This site poses a mixed chemical problem: a binder must cover broad tryptophan rings while finding partners for the acidic and basic side chains around them. The target is the ligand-binding protein SH3 from an Acidobacteriota bacterium, possibly a single domain of it, and the binder is a nanobody. All structures and outcomes here are model predictions, with no experiment behind them.

Target: MQTPHRKVRIKLEHRIEYPDPIRVEAGERVNVGREDADSPGWKWCKAADGREGWVPVELLSGEGAEATVLQDYSARELEVRPGEEVIVEEARHDWLLVRNGEGKRGWIPAWNTEPL

Starting nanobody: QVQLVETGGGLVQAGGSLRLSCAASGRTISDYTMAWFRQAPGTEREFVALIHWNGGTSYADSVKGRFVISRDNDKNMAYLQMNSLKSEDTAIYYCGATSGPFGYSLRYPEYIKYWGQGTQVTVSS

Backbone model:
């Protein structure tokens, strides 16, 4: 049986340095750039509105310099503090999409978490 | 694998300047965030400055306006220009390199994937 939500505890504070990263809806076209140097599975993309950010490669349809986004996606990161508990909603390429007690959602690295 | 070697440390009087260099080998730094951390005796390694692969910079409050981080991807080098040095800046300075898919804060040593061996900076009054 799969439990839909697991909780993890945050180890270190994180502040967002890029507050307006890429946000796209399914069916949008994006320009596709480089893959991250040590984190395969992430490509730097630019949306039509000029927003940029990392997108998981499995969400991109097609190859080359342009792709169609396969599902709604935001590269928004979540600001977190040590000891905070968050609910894990997705895991992609060593990053977790999490939701905090205020209902805010965003990405954090899996290594900044520990099981409850 | 990225190897990092710091140079340029030494003894300097308060109010003086020093430029640290970080030579990278193994891989080009063009795809990496480069960072400087420092550690005084009896303390934990603390963040000083970073320069993102796309050019953005960030500084610890204690060094803003006095230190400037830069990079030269063609030479595979990162630099830390330290001006208006204070005795509180005395520490071993470490160059670090990392990558990652997000702009997650790199102010903690746990974010750094590759470290140099460090270079001593001593600021005398």
């Amino acid at each position: 049986m799969q439990t839909p939500h697991r909780k993890v505890r945050i180890k270190l504070e994180h502040r967002i340095e890029y507050p307006d990263p890429i946000r796209v809806e399914a069916g949008e076209r994006v320009n596709v750039g480089r893959e991250d140097a040590d984190s395969p599975g992430w490509k730097w993309c630019k949306a039509a509105d000029g927003r940029e950010g990392w997108v998981p490669v499995e969400l991109l349809s097609g190859e080359g310099a342009e792709a169609t986004v396969l599902q709604d996606y935001s590269a928004r990161e979540l600001e977190v503090r040590p000891g905070e508990e968050v609910i894990v909603e997705e895991a992609r390429h060593d990053w977790l999409l999490v939701r905090n007690g205020e209902g805010k959602r965003g990405w954090i690295p899996a290594w900044n978490t520990e099981p409850l | 694998q990225v190897q990092l070697v710091e140079t340029g440390g030494g003894l300097v009087q308060a109010g003086g300047s020093l430029r640290l260099s970080c030579a990278a080998s193994g891989r080009t730094i063009s795809d990496y965030t480069m960072a400087w951390f420092r550690q005084a005796p009896g303390t934990e390694r603390e963040f000083v400055a970073l320069i993102h692969w796309n050019g953005g910079t960030s500084y610890a409050d204690s060094v803003k306006g006095r230190f400037v981080i830069s990079r030269d991807n063609d030479k595979n080098m990162a630099y830390l220009q330290m001006n208006s040095l204070k005795s509180e800046d005395t520490a071993i300075y470490y160059c670090g390199a990392t990558s990652g898919p997000f702009g997650y804060s790199l102010r903690y040593p746990e974010y750094i994937k590759y470290w140099g061996q460090g270079t001593q900076v001593t600021v005398s009054s």

Numbering is sequential along each chain, without an antibody scheme. Each step mutates the best nanobody so far, called the reference, and is compared with it.

## Step 1: Tyr114His

Tyr114His, in CDR3, leaves predicted binding about level. Tyrosine only grazes the target's Asp38, whereas histidine hydrogen-bonds to it. The binder's Lys113 loses its salt bridge to that aspartate, which may cancel the gain. The starting design remains the reference.

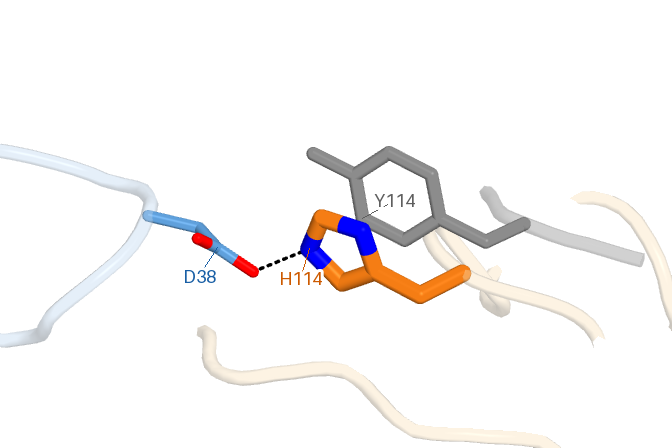
Tyr114His beside target Asp38, with the old side chain gray, the new one orange and target residues blue. Throughout, dashed lines are the polar contacts of just the one model drawn; the description keeps to bonds found in a majority of the models.

## Step 2: Tyr114Phe

Tyr114Phe makes no appreciable difference to the score. Phenylalanine has no lasting target contact, and the binder's Tyr32 stops packing against target Ala37 and Asp38. The hydroxyl at 114 seems dispensable, but the mutation is not kept.

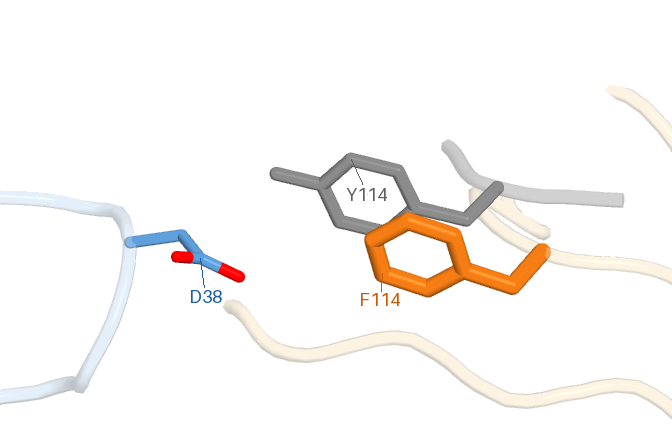
Tyr114Phe near target Asp38.

## Step 3: Ser105Asp + Leu106Tyr

With Ser105Asp + Leu106Tyr in CDR3, binding is expected to stay much the same. Serine rests against target His14; aspartate instead forms a salt bridge with Arg15 but approaches Glu13, so attraction and repulsion may offset each other. Position 106 makes no stable contact either way. The reference stands.

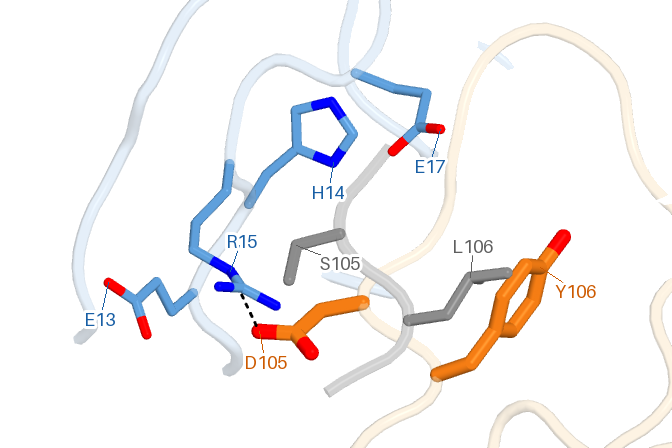
Ser105Asp + Leu106Tyr with target Glu13, His14, Arg15 and Glu17.

## Step 4: His52Arg + Tyr111Phe

His52Arg + Tyr111Phe gives a better predicted binder. In CDR2, histidine has no lasting contact, while the longer, positive arginine lies against target Glu17 and hydrogen-bonds to Tyr18. In CDR3, phenylalanine preserves tyrosine's packing on target Pro109 and Trp111, and the binder's Tyr104 now engages Glu13 and Arg15. Neither mutation is tested alone, and both enter the reference.

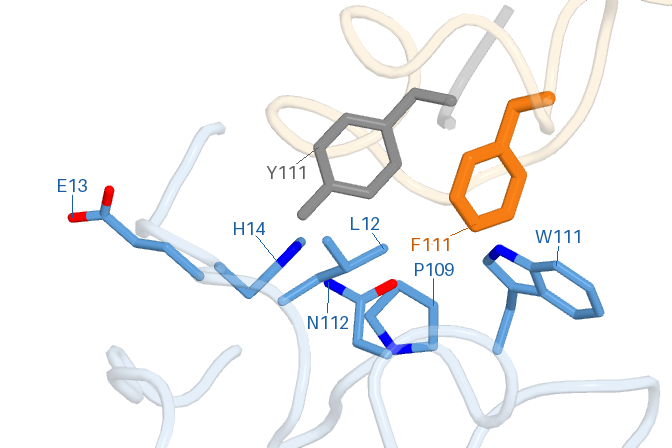
Tyr111Phe with target Leu12, Glu13, His14, Pro109, Trp111 and Asn112.

## Step 5: Ser105Thr

Ser105Thr is predicted to impair binding. In the reference, this CDR3 serine now hydrogen-bonds to target His14 and Asn112. Threonine gives up those bonds and packs on Pro109, which the binder's Phe111 ceases to cover. Its extra methyl probably disturbs the fit, and serine stays.

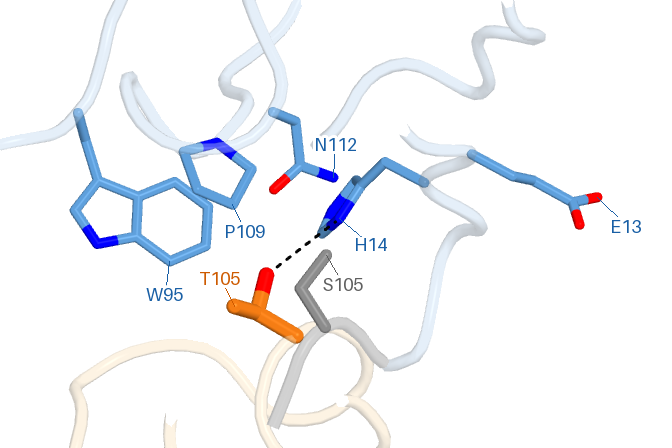
Ser105Thr with target His14, Pro109 and Asn112.

## Step 6: Pro101Asp

Pro101Asp, in CDR3, is expected to be a much stronger binder. Proline packs against target Trp42, Trp54 and Trp95. Aspartate both packs on and hydrogen-bonds to Tyr18 and Trp54. A tyrosine hydroxyl and an indole NH are good donors for a carboxylate, which plausibly explains why a charge suits this aromatic spot. This becomes the reference.

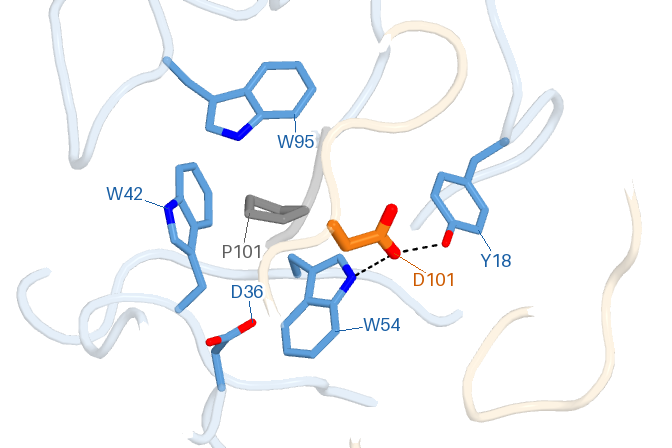
Pro101Asp among target Tyr18, Trp42, Trp54 and Trp95.

## Step 7: Ser105Gly + Tyr114Phe

Ser105Gly + Tyr114Phe is far inferior by the score and is discarded. Glycine cannot supply serine's bonds to target His14 and Asn112, and phenylalanine loses the faint contact with Asp38. The binder's Tyr32 and Tyr104 also lose hydrogen bonds. Tyr114Phe was neutral on the starting design, so suspicion falls on glycine, though it is not isolated.

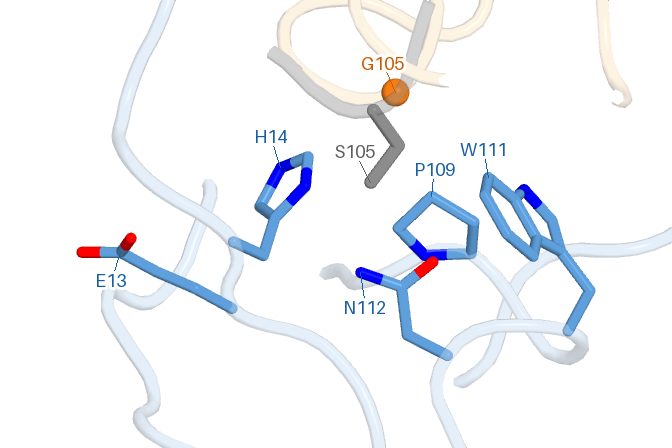
Ser105Gly with target Glu13, His14 and Asn112.

## Step 8: Thr33Ser + Ser58Asn + Tyr114His

Thr33Ser + Ser58Asn + Tyr114His is predicted to improve binding, and all three are carried forward. Position 33 in CDR1 has no stable contact before or after, and position 58 in CDR2 trades a hydrogen bond to target Glu17 for a glancing touch. His114, Thr98 and the Ser99 backbone in CDR3 gain hydrogen bonds to target Asp38, while CDR1's Arg27 and Tyr32 lose their polar links to it. This rearrangement may help, but histidine alone was neutral earlier, and no single mutation can take the credit.

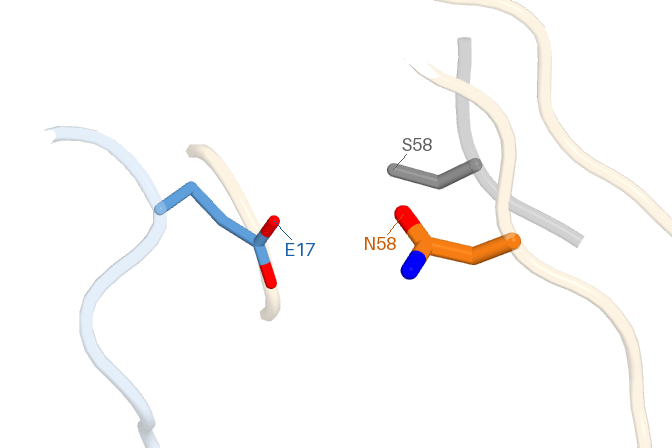
Ser58Asn beside target Glu17.

## Step 9: Asp31Thr + Thr98Arg + His114Tyr

Asp31Thr + Thr98Arg + His114Tyr yields a much poorer predicted binder. Threonine in CDR1 still touches target Arg34 but cannot form aspartate's salt bridge. Arg98 bonds to Ser39 in place of Asp38, while Tyr114 retains the bond to Asp38. The losses at 31 and 98 are plausible causes, and the reference is unchanged.

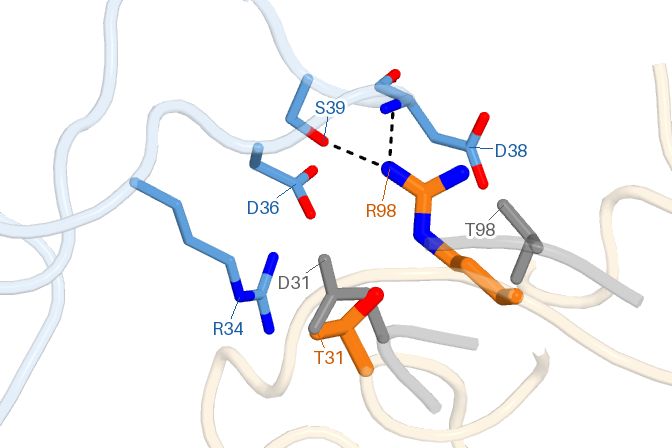
Thr98Arg and Asp31Thr with target Arg34, Asp36, Asp38 and Ser39.

## Step 10: Asp101Tyr

Asp101Tyr is expected to be a weaker binder. The ring packs more widely, reaching target Glu77 and Trp95, and the residue hydrogen-bonds to Glu77 and Asp36. However, the bonds to Tyr18 and Trp54 disappear, as does the salt bridge from the binder's Asp31 to Arg34. Added surface apparently fails to compensate, so aspartate stays.

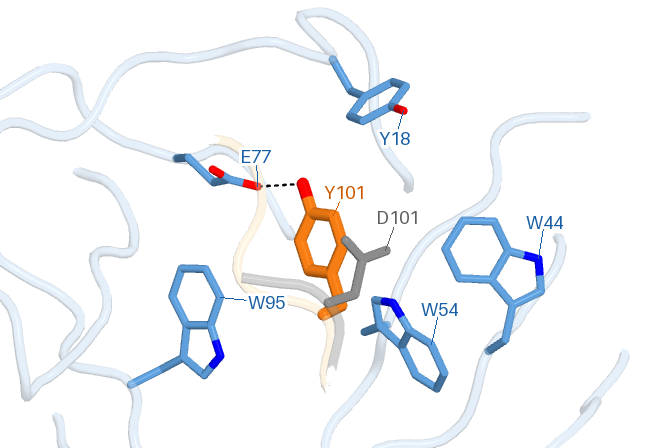
Asp101Tyr with target Tyr18, Trp54, Glu77 and Trp95.

## Step 11: Phe102Trp

Phe102Trp, in CDR3, scores about even with the reference. Both rings pack against target Asp94, Trp95 and Pro109, suggesting room for the larger one without any reward for it. Phenylalanine is retained.

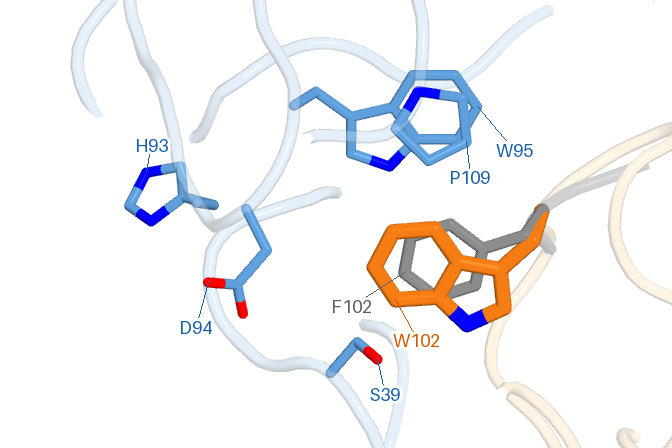
Phe102Trp against target Asp94, Trp95 and Pro109.

## Step 12: Asp101Ser

Asp101Ser is predicted to impair binding severely and is dropped. Serine touches target Trp54 but bonds to neither it nor Tyr18. Polarity alone seems insufficient without the reach and acceptor oxygens of aspartate.

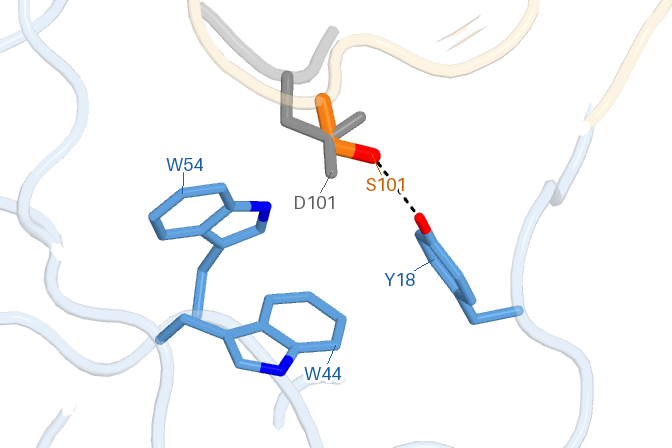
Asp101Ser with target Tyr18, Trp44 and Trp54.

## Step 13: Asn54Arg + Asp101Leu

Asn54Arg + Asp101Leu is inferior by the score, and neither is kept. In CDR2, asparagine just brushes target Tyr18, whereas arginine packs on Trp44 and forms a salt bridge with target Glu52. Leucine packs broadly, including against target Trp42, Trp54 and Trp95, but forfeits aspartate's hydrogen bonds. The binder's Thr98 and Ser105 also lose bonds, to Asp38 and His14 respectively. The new contacts appear not to repay these losses.

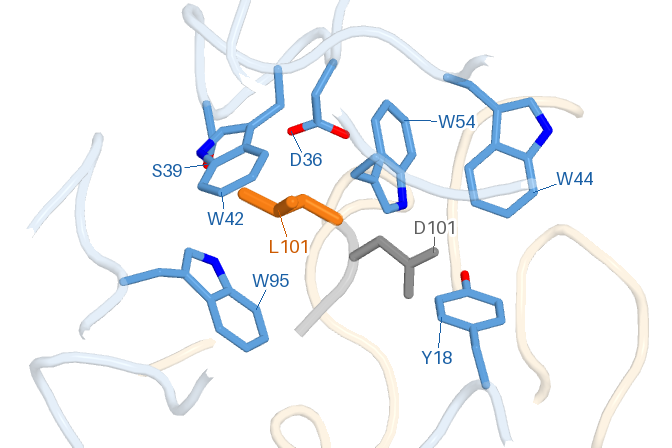
Asp101Leu with target Tyr18, Trp42, Trp54 and Trp95.

## Step 14: Asn54Met

Asn54Met is a far poorer predicted binder and is set aside. The variant cannot be placed reliably on the target. Asparagine's marginal contact with target Tyr18 does not explain so large an effect.

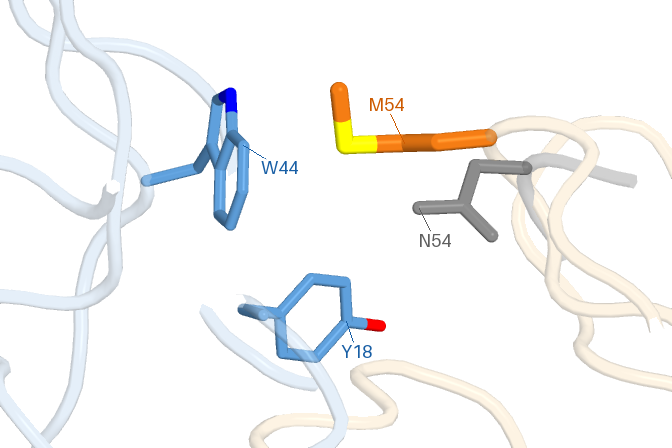
Asn54Met near target Tyr18 and Trp44.

## Step 15: Trp53Met + Ser99Asn

Trp53Met + Ser99Asn is expected to be a much weaker binder, with no dependable binding position. In the reference, Trp53 in CDR2 lies against target Arg34, Trp44 and Trp54, and Ser99 in CDR3 hydrogen-bonds to Asp36 and Asp38. Losing the flat ring or enlarging the serine could each be responsible. Both original residues stay.

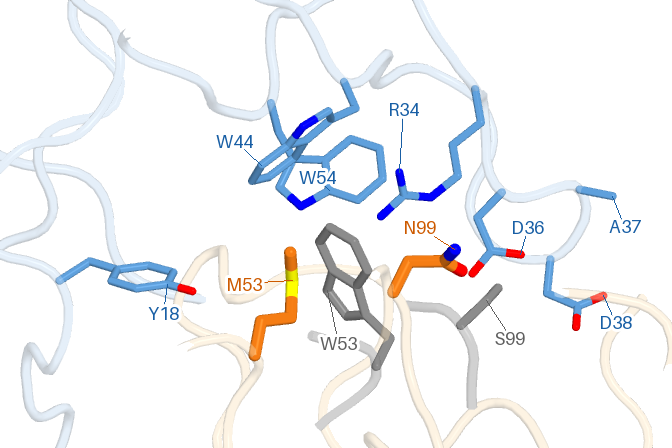
Ser99Asn + Trp53Met with target Arg34, Asp36, Asp38, Trp44 and Trp54.

## Step 16: Asp31Ser + Ser105Asp + Tyr108Trp

Asp31Ser + Ser105Asp + Tyr108Trp falls far below the reference by the score, and its placement is uncertain. It removes the charge that pairs with target Arg34, the serine that bonds to His14 and Asn112, and a CDR3 tyrosine that packs on Leu12 and bonds to the Glu13 backbone. Asp105 was tolerated in step 3, so blame is hard to assign. None is adopted.

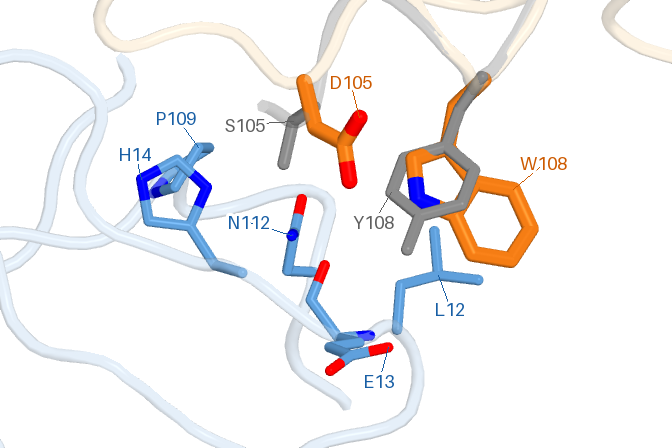
Tyr108Trp and Ser105Asp, laid onto the earlier design's pose, with target Leu12, Glu13, His14 and Asn112.

## Step 17: Thr98Leu + Tyr104Ile

Thr98Leu + Tyr104Ile is predicted to impair binding greatly, leaving no trustworthy model of the complex. In the reference CDR3, Thr98 bonds to target Asp38, while Tyr104 bonds to Glu13 and also lies along His14, Arg15 and Glu17. Aliphatic side chains probably suit these charged loops poorly, and the pair is rejected.

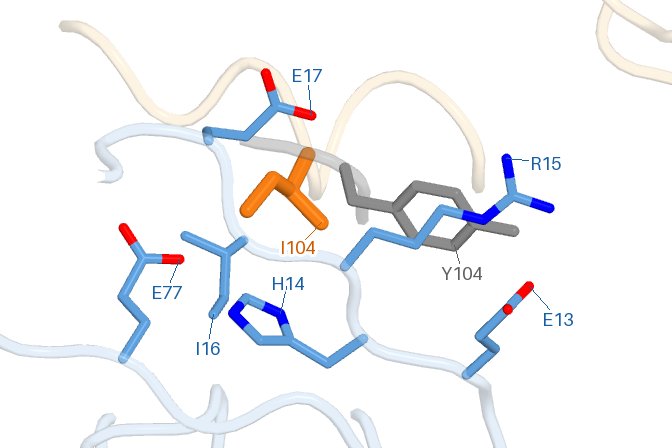
Tyr104Ile with target Glu13, His14, Arg15 and Glu17.

## Step 18: Gly100Met

Gly100Met, in CDR3, makes a far poorer predicted binder. Methionine keeps the backbone bond to target Asp36 and adds packing on Asp36, Trp42 and Trp95, but the neighbouring Asp101 loses its bond to target Trp54. The added bulk may push that aspartate out of position. Glycine stays.

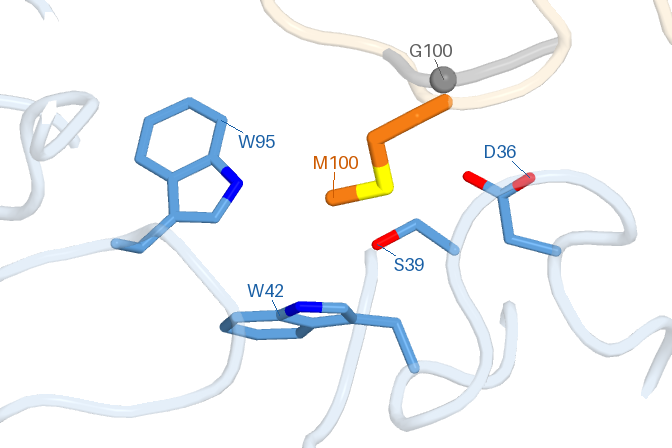
Gly100Met with target Asp36, Ser39, Trp42 and Trp95.

## The resulting design

The best design is the reference from step 8, carrying Thr33Ser + His52Arg + Ser58Asn + Pro101Asp + Tyr111Phe + Tyr114His. It is a far better predicted binder than the start, with a confidently modelled interface.

Final nanobody: QVQLVETGGGLVQAGGSLRLSCAASGRTISDYSMAWFRQAPGTEREFVALIRWNGGTNYADSVKGRFVISRDNDKNMAYLQMNSLKSEDTAIYYCGATSGDFGYSLRYPEFIKHWGQGTQVTVSS

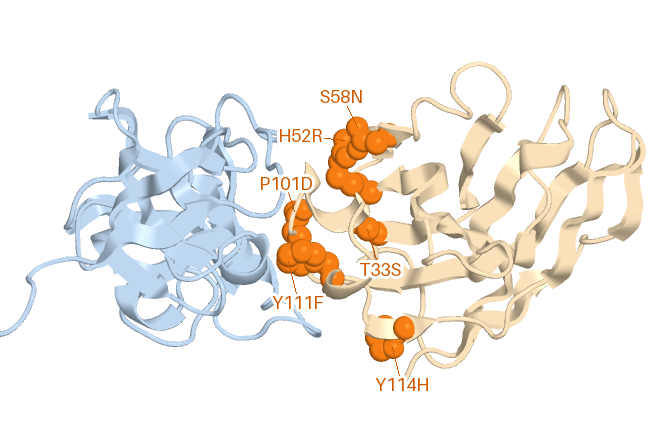
The whole final complex, with the target pale blue, the binder pale orange and side chains that differ from the start as orange spheres.

The predictions favor precisely placed hydrogen bonds over extra bulk. The clearest preferences are in CDR3: aspartate at 101 to accept bonds from target Tyr18 and Trp54, glycine beside it at 100, and serine at 105 for His14 and Asn112. Either phenylalanine or tryptophan serves at 102, against target Trp95.

Other preferences rest on combined mutations and are less certain. The models favor small hydroxyl side chains at 98 and 99 for the target's Asp36–Asp38 loop, an acid at 31 opposite Arg34, and arginine at 52, which forms a salt bridge with Glu17 in the final complex. They also favor aromatic rings at 53 against target Trp44 and Trp54, at 104 and 108 along the Leu12–Glu17 loop, and at 111 over Pro109 and Trp111. Position 114 is comparatively tolerant.

On these predictions, avoid methionine at 54 or 100, threonine at 105, and any exchange of the carboxylate at 101 for a shorter or more hydrophobic side chain, even one that covers more of the target.